The surface that this binder covered on the CheY-P phosphatase CheX from Bacillaceae was built from helices and their adjoining loops. It was rich in methionine and phenylalanine, with a few polar side chains among them. The binder was a 92-residue minibinder that met this surface with its first helix. All structures and outcomes described here were computed predictions, and none was tested by experiment.

Target sequence: MSPSENINQLIHRALDSFKTVIPLEMSFDSPQVHTEKLATIALGVLIELTGDIRGQLIIQGEKTAFQEIGESMFGMQLDGDMLHSFTGELGNMIAGTLSSSIAQSGIHMDITPPDVINEQEKEFHFLHRLHTPVLLKNQLQMQIIVELEEAS

Starting binder sequence: SLKFLKERLGLKIKAKHVLKDLDEDFEKGEGPSEEAEEAAKKLKKIMKKFEKKYGDDDKVLKLAKKAIKIFDKEEPSDKAIEKIEKLRKELV

Co-folded model of the target and the binder:
Amino acid sequence: MSPSENINQLIHRALDSFKTVIPLEMSFDSPQVHTEKLATIALGVLIELTGDIRGQLIIQGEKTAFQEIGESMFGMQLDGDMLHSFTGELGNMIAGTLSSSIAQSGIHMDITPPDVINEQEKEFHFLHRLHTPVLLKNQLQMQIIVELEEAS
Amino acid sequence: SLKFLKERLGLKIKAKHVLKDLDEDFEKGEGPSEEAEEAAKKLKKIMKKFEKKYGDDDKVLKLAKKAIKIFDKEEPSDKAIEKIEKLRKELV
């Protein structure tokens, strides 16, 4: 499967996994080429992908988006260290769901422990990169970003 | 399964919530606040449901049980605060 076919499959399966895990109404824009090399991430989670597909999955958004997800799932307001821990576990659930989904198509992909990004700059290095804007409850904005290492 | 992972995460988050509220109360030299008591009630309820559904051999459930023991039995002291903080680290 070509690199462009892999990244298109990956982002669509990531969108499905995101929808499966998060119990809120949401809409997705079409996946788009992501050209920015540097972004400031208010809150996000990065998960490294290894195996047959190598790259990164990044889920990011405003703090309030993650707070609303946690409140919907657990009936309580999350902040500080609890929100940080929740953000990491949310990423782990989405990435695990994605890994299981991709395995059903015969592709072996492992994930690494989540890395939570809190008010930090993220430098993007890979050439194949797509993003999808997400709108939760018609008002809370997030993005799903996938990037793949190019096979030489 | 995904339902199991979500329910186990709920145990973890609510146990951390109880311990955070209790830590704040004990740092002031006070017994459990109304907030900590409400958090503990919610945690006890989900612990019972989780144990009934999945059994009692889960690391997060065992840590949640320890959090409730501290809530039920400890009084404000430096030792109690140490126990709370140690357990919060185990729930990472």

In the starting model, binder L2 rested against target T20 and V21, while K6 lay against V21 and M73 and formed a hydrogen bond to the V21 backbone. Binder L9 met target F74, F86 and E89, and K12 made a salt bridge with E89. Farther along, binder I13 sat among target F74, M76, L78 and F86, and K14 hydrogen-bonded to the F74 backbone. Binder K16 touched target M82 and hydrogen-bonded to S85, and binder H17 covered M76 and M82. Each variant was made from, and compared with, the best design up to that point, called the incumbent.

With L to N at position 2 and L to M at position 9 in place, predicted binding fell sharply. The leucines had covered separate parts of the target, one around V21 and the other around F74 and F86. The variant could not be placed reliably on the target. Polar asparagine may have been a poor partner for V21, but its effect could not be separated from that of the methionine.

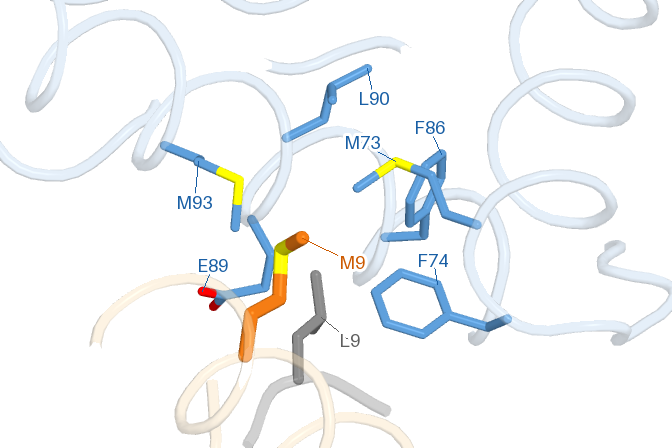
L to M at position 9, with the old side chain in gray, the new one in orange and target residues, including F74, F86 and E89, in blue. These views use one predicted model apiece and draw its polar contacts as dashes; the description keeps to bonds found in a majority of the models.

Set against the incumbent, the variant with L to F at position 5 was predicted to bind more weakly. Binder L5 had only grazed target M93, and the phenylalanine gave no dependable model of the complex. A rigid ring may have been hard to accommodate at this margin of the interface.

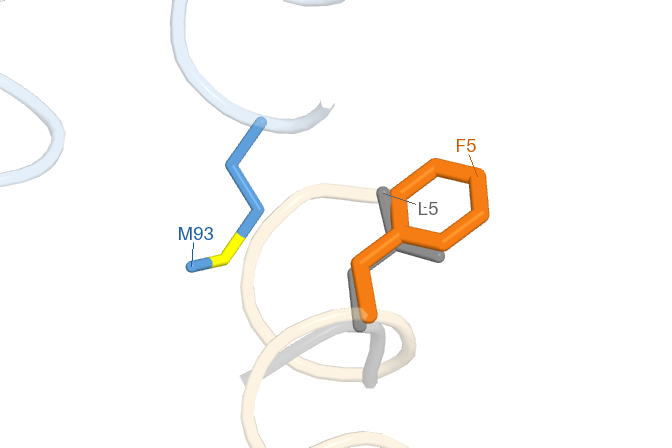
L to F at position 5, beside target M93.

With K to H at position 14 installed, the design was predicted to be a superior binder, and it became the incumbent. Histidine kept the hydrogen bond to the target F74 backbone and added packing against F74 and M76. Its ring probably suited the site by offering both a polar nitrogen and a flat face. In this model, binder L2 also reached target M93, while I13 touched just F74 and M76, and H17 just M76.

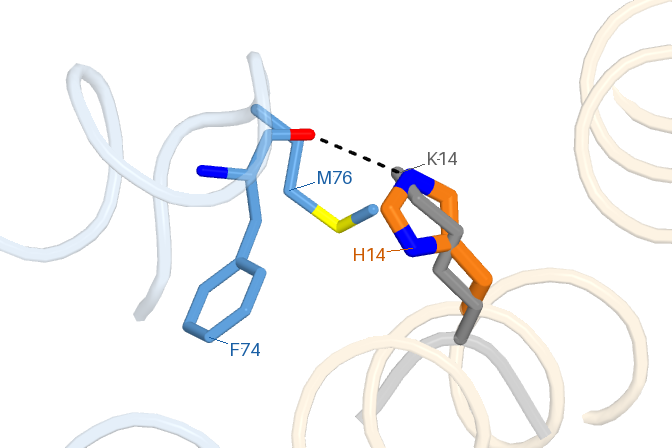
K to H at position 14, with target F74 and M76.

For the variant combining L to M at position 5, K to L at position 6 and H to F at position 17, computed affinity decreased. Binder L6 lay against target M93 instead of V21 and M73, and the hydrogen bond to V21 was gone. Binder M5 made no lasting contact, whereas F17 added target M82 to M76. Elsewhere, target M93 passed from binder L2 to L9, and binder I13 left M76. The lost hydrogen bond was a plausible cost, though no substitution was isolated.

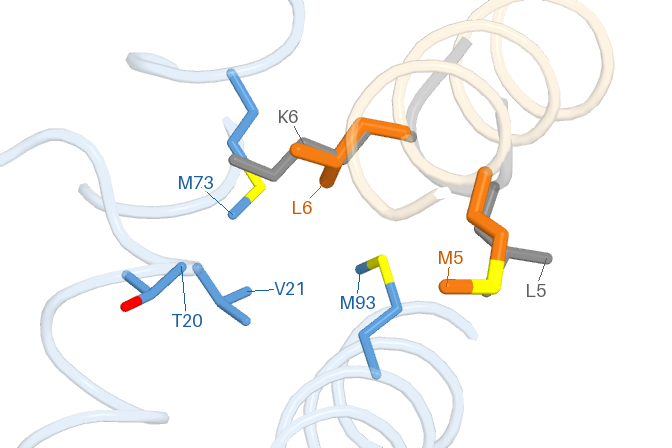
K to L at position 6 and L to M at position 5, near target V21, M73 and M93.

The form carrying G to I at position 10, I to L at position 13 and H to D at position 17 was expected to grip the target far less tightly. The original residues had all lain near target F74 or M76, and the variant had no trustworthy bound arrangement. A carboxylate beside methionine may have been costly to strip of water, but any of the substitutions could have contributed.

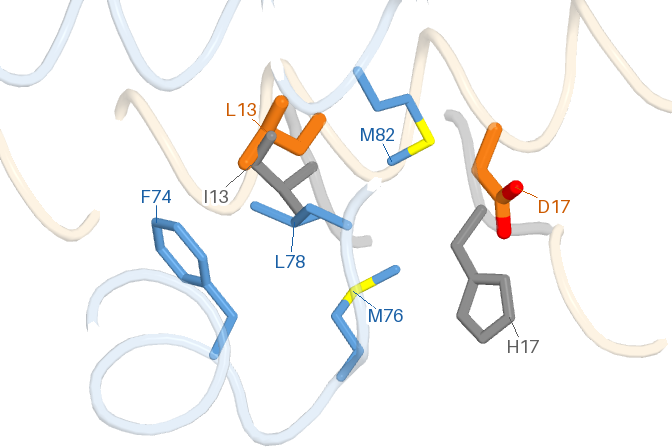
I to L at position 13 and H to D at position 17, with target F74, M76, L78 and M82.

With G to W at position 10 and K to N at position 42 in place, predicted binding stayed about level, and the incumbent was retained. Where glycine had only brushed target F74, tryptophan spread over F74, M76 and L78. Position 42, in the binder's second helix, lost its faint contact with target G75. The binder also shifted: its K6, K12 and I13 gained packing against target F74, E89 and S85, respectively, while its L2 and K6 let go of V21, hydrogen bond included. Gains in one region apparently offset losses in another.

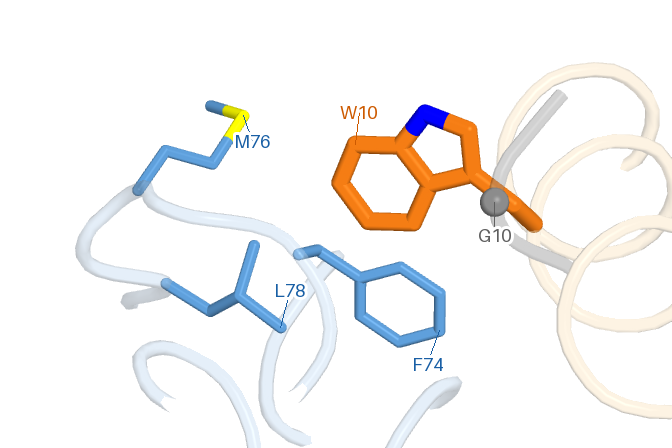
G to W at position 10, with target F74, M76 and L78.

Relative to the incumbent, the variant with L to F at position 5 and K to L at position 6 was modelled as binding much more weakly. It could not be docked with confidence, so its new contacts were unknown. Both substitutions had appeared in earlier losing variants, and a ring near target M93 may have compounded the removal of the lysine that bonded to target V21.

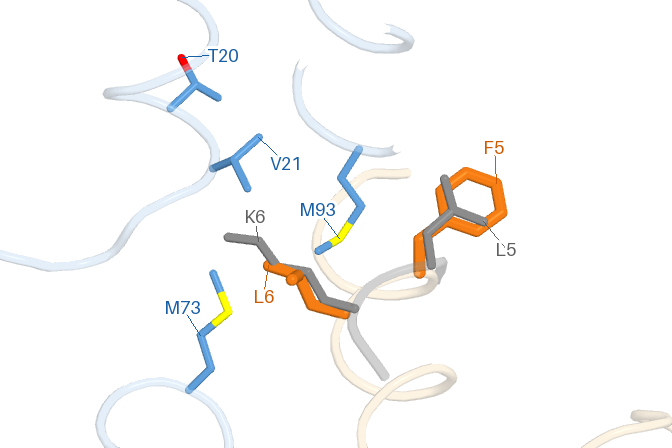
K to L at position 6 and L to F at position 5, near target V21, M73 and M93.

With L to F at position 2, K to Q at position 6 and K to Y at position 42 installed, the prediction was for an inferior binder. Binder F2 kept target V21 but gave up T20 and M93. Binder Q6 touched target F74 in place of V21 and M73 and lacked the backbone hydrogen bond, while Y42 found no steady partner. Together these changes suggested a looser hold near the start of the first helix.

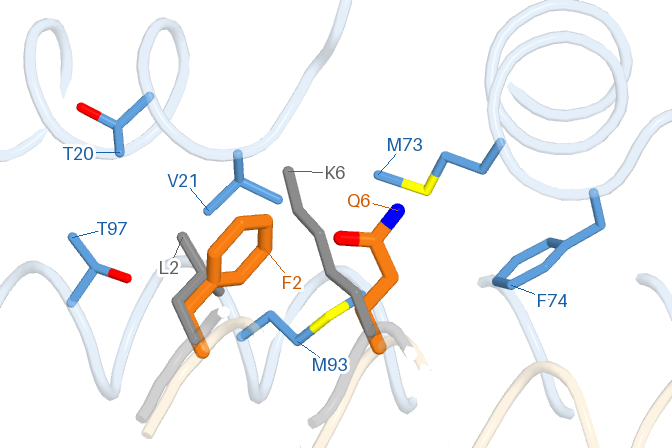
K to Q at position 6 and L to F at position 2, with target T20, V21, M73, F74 and M93.

Predicted affinity decreased for the variant with L to V at position 2, G to Y at position 10 and H to F at position 17. The shorter valine scarcely reached target T20, where leucine had spanned T20, V21 and M93. Binder Y10 settled against target F74, and F17 against M76 and M82. The added aromatic contacts may have failed to repay the loss at position 2, or carried costs of their own.

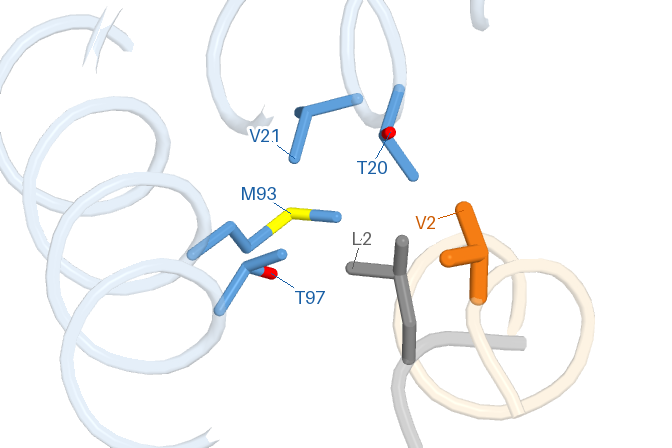
L to V at position 2, with target T20, V21, M93 and T97.

The form with L to I at position 9 and H to F at position 14 was computed to grip the target less tightly. Isoleucine kept target F74 and E89 but exchanged F86 for M93, and binder K6 lost M73. Phenylalanine still lay against target F74 and M76, but the backbone hydrogen bond disappeared, as expected for a ring with no donor. Either that loss or the altered branching at position 9 could have been responsible.

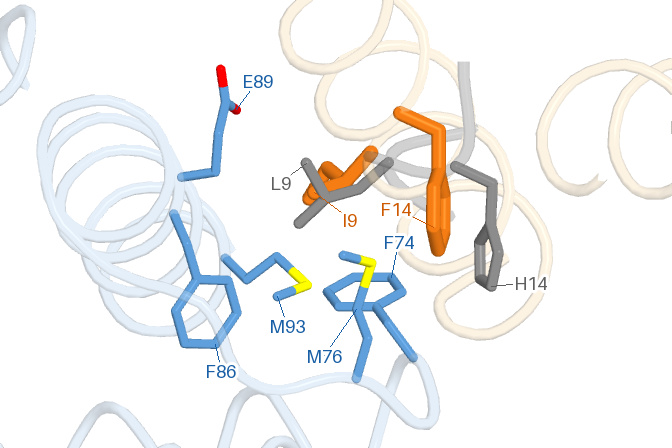
L to I at position 9 and H to F at position 14, with target F74, M76, F86, E89 and M93.

With L to V at position 5, G to M at position 10 and H to D at position 17 in place, modelled binding fell steeply. Binder L5 and G10 had only skimmed the target, whereas H17 had rested on M76. No reliable complex emerged. Aspartate at position 17 had again accompanied a large loss, which cast suspicion on it without isolating it.

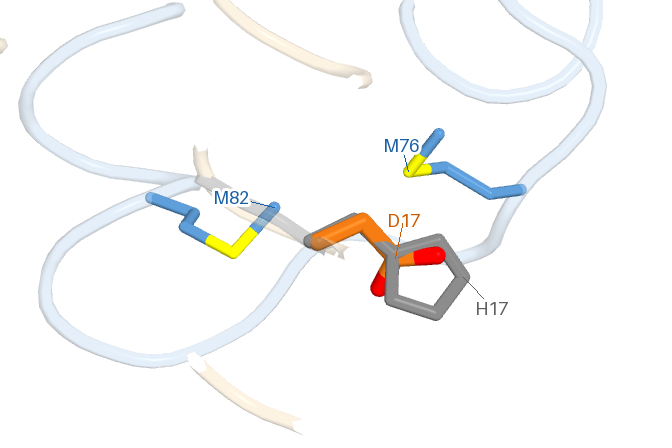
H to D at position 17, with the variant laid onto the earlier design's pose beside target M76 and M82.

Compared with the incumbent, the variant with L to G at position 9 was predicted to bind more weakly. Leucine had fitted against target F74, F86 and E89, while glycine hardly reached F74 and E89. Binder K6, K12 and I13 picked up packing against target M93, E89 and S85, respectively, and binder L2 lost M93. This single substitution showed that the leucine mattered, probably by covering aromatic surface and perhaps by steadying the helix.

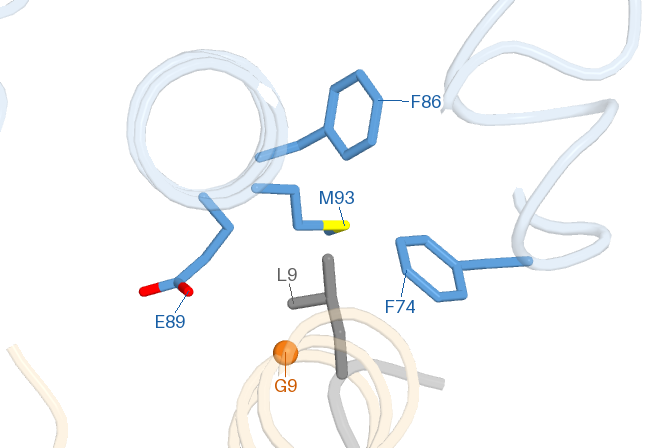
L to G at position 9, with target F74, F86, E89 and M93.

With K to R at position 6 and I to L at position 13 installed, the design was computed to be a superior binder, and both substitutions were carried forward. Arginine preserved the hydrogen bond to the target V21 backbone and lay against M73 and F74. Leucine extended beyond target F74 and M76 to L78, M82 and F86. Fuller occupation of this nonpolar patch was a likely benefit, although the credit could not be divided. The same leucine had featured in an earlier large loss, which now seemed more attributable to its companions.

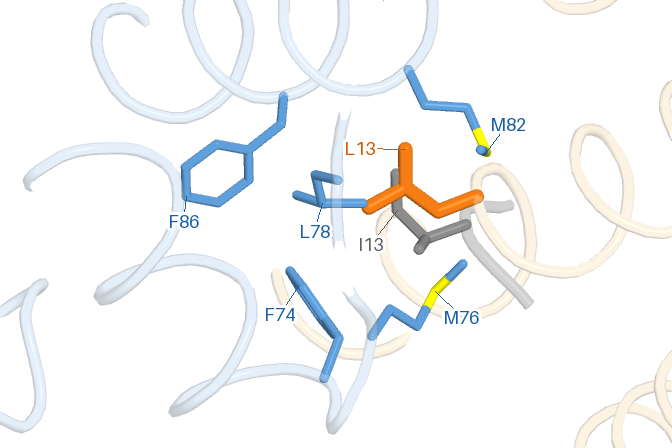
I to L at position 13, among target F74, M76, L78, M82 and F86.

For the variant with L to R at position 13, K to R at position 16 and K to E at position 41, expected affinity decreased greatly. Binder K16 had touched target M82, K41 had made no steady contact, and the variant could not be positioned with any certainty. The likeliest explanation was the charge introduced at position 13, where leucine had been surrounded by nonpolar target side chains.

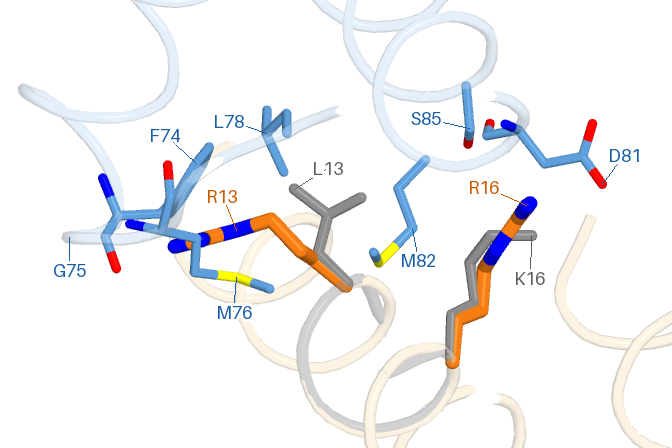
L to R at position 13 and K to R at position 16, laid onto the earlier design's pose near target F74, M76, L78 and M82.

The form with L to F at position 13, K to E at position 16 and V to A at position 92 was predicted to grip the target more tightly, and it became the incumbent. Phenylalanine kept all of leucine's partners and added target S85, suggesting that the patch had room for a ring. Binder E16 lay against target M82 as lysine had, and position 92 had no steady contact before or after. Binder L9 gained target M93, and H14 regained a hydrogen bond to the F74 backbone that had lapsed in the preceding incumbent. Meanwhile, binder L5 and R6 lost target M93 and F74, respectively.

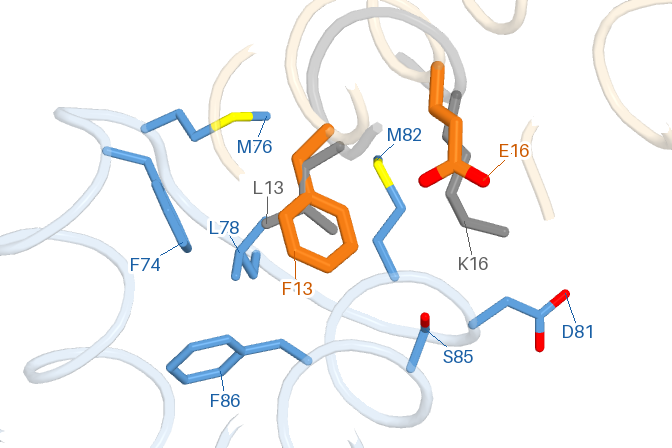
L to F at position 13 and K to E at position 16, with target F74, M76, L78, M82, S85 and F86.

With A to V at position 92 in place, predicted binding fell, so alanine was kept. Neither residue engaged the target from the binder's terminal loop, and the contacts did not explain the result. The reversal did caution against assigning the preceding gain wholly to positions 13 and 16.

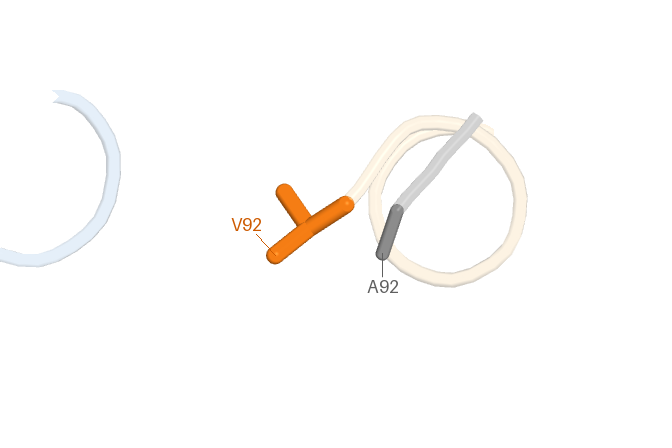
A to V at position 92, with no target residue close enough to be drawn.

The best design overall carried K to R at position 6, I to F at position 13, K to H at position 14, K to E at position 16 and V to A at position 92. It was predicted to bind far better than the starting design, and its interface was modelled with confidence.

Final binder sequence: SLKFLRERLGLKFHAEHVLKDLDEDFEKGEGPSEEAEEAAKKLKKIMKKFEKKYGDDDKVLKLAKKAIKIFDKEEPSDKAIEKIEKLRKELA

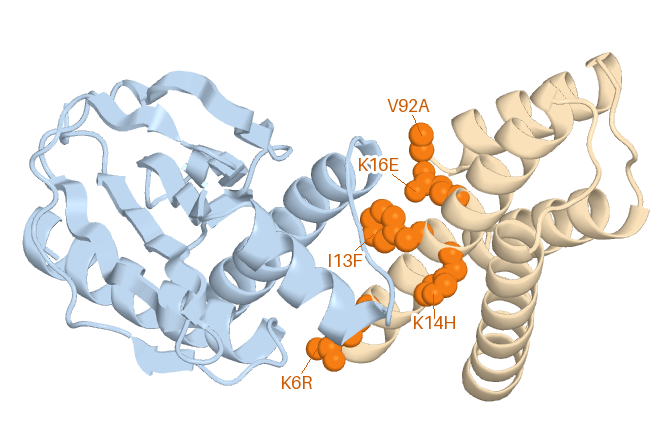
The whole final complex, with the target in pale blue, the binder in pale orange and the side chains that differ from the start as orange spheres.

The predictions favored a helix that laid nonpolar side chains along this surface. At binder position 13, the improved designs placed leucine or phenylalanine among target F74, M76, L78, M82 and F86. Leucine remained the choice at position 9, beside target F74, and at position 2, against target T20 and V21. Position 14 favored histidine, which could both touch target M76 and hydrogen-bond to the F74 backbone. Position 6 fared best with a long basic side chain, although in the final model arginine retained only its packing against target M73. Binder E16 and H17 completed the interface at target M82 and M76, and alanine was preferred at position 92 for reasons the contacts did not reveal.

The clearest choices to avoid at the interface, each tested alone, were glycine at position 9 and phenylalanine at position 5. Less certainly, because they came in combinations, the predictions also disfavored arginine at position 13, aspartate or phenylalanine at position 17, phenylalanine at position 14, leucine or glutamine at position 6, and every replacement tried for L2. No variant with added bulk at position 10 improved predicted binding, even when the new side chain covered more of the target.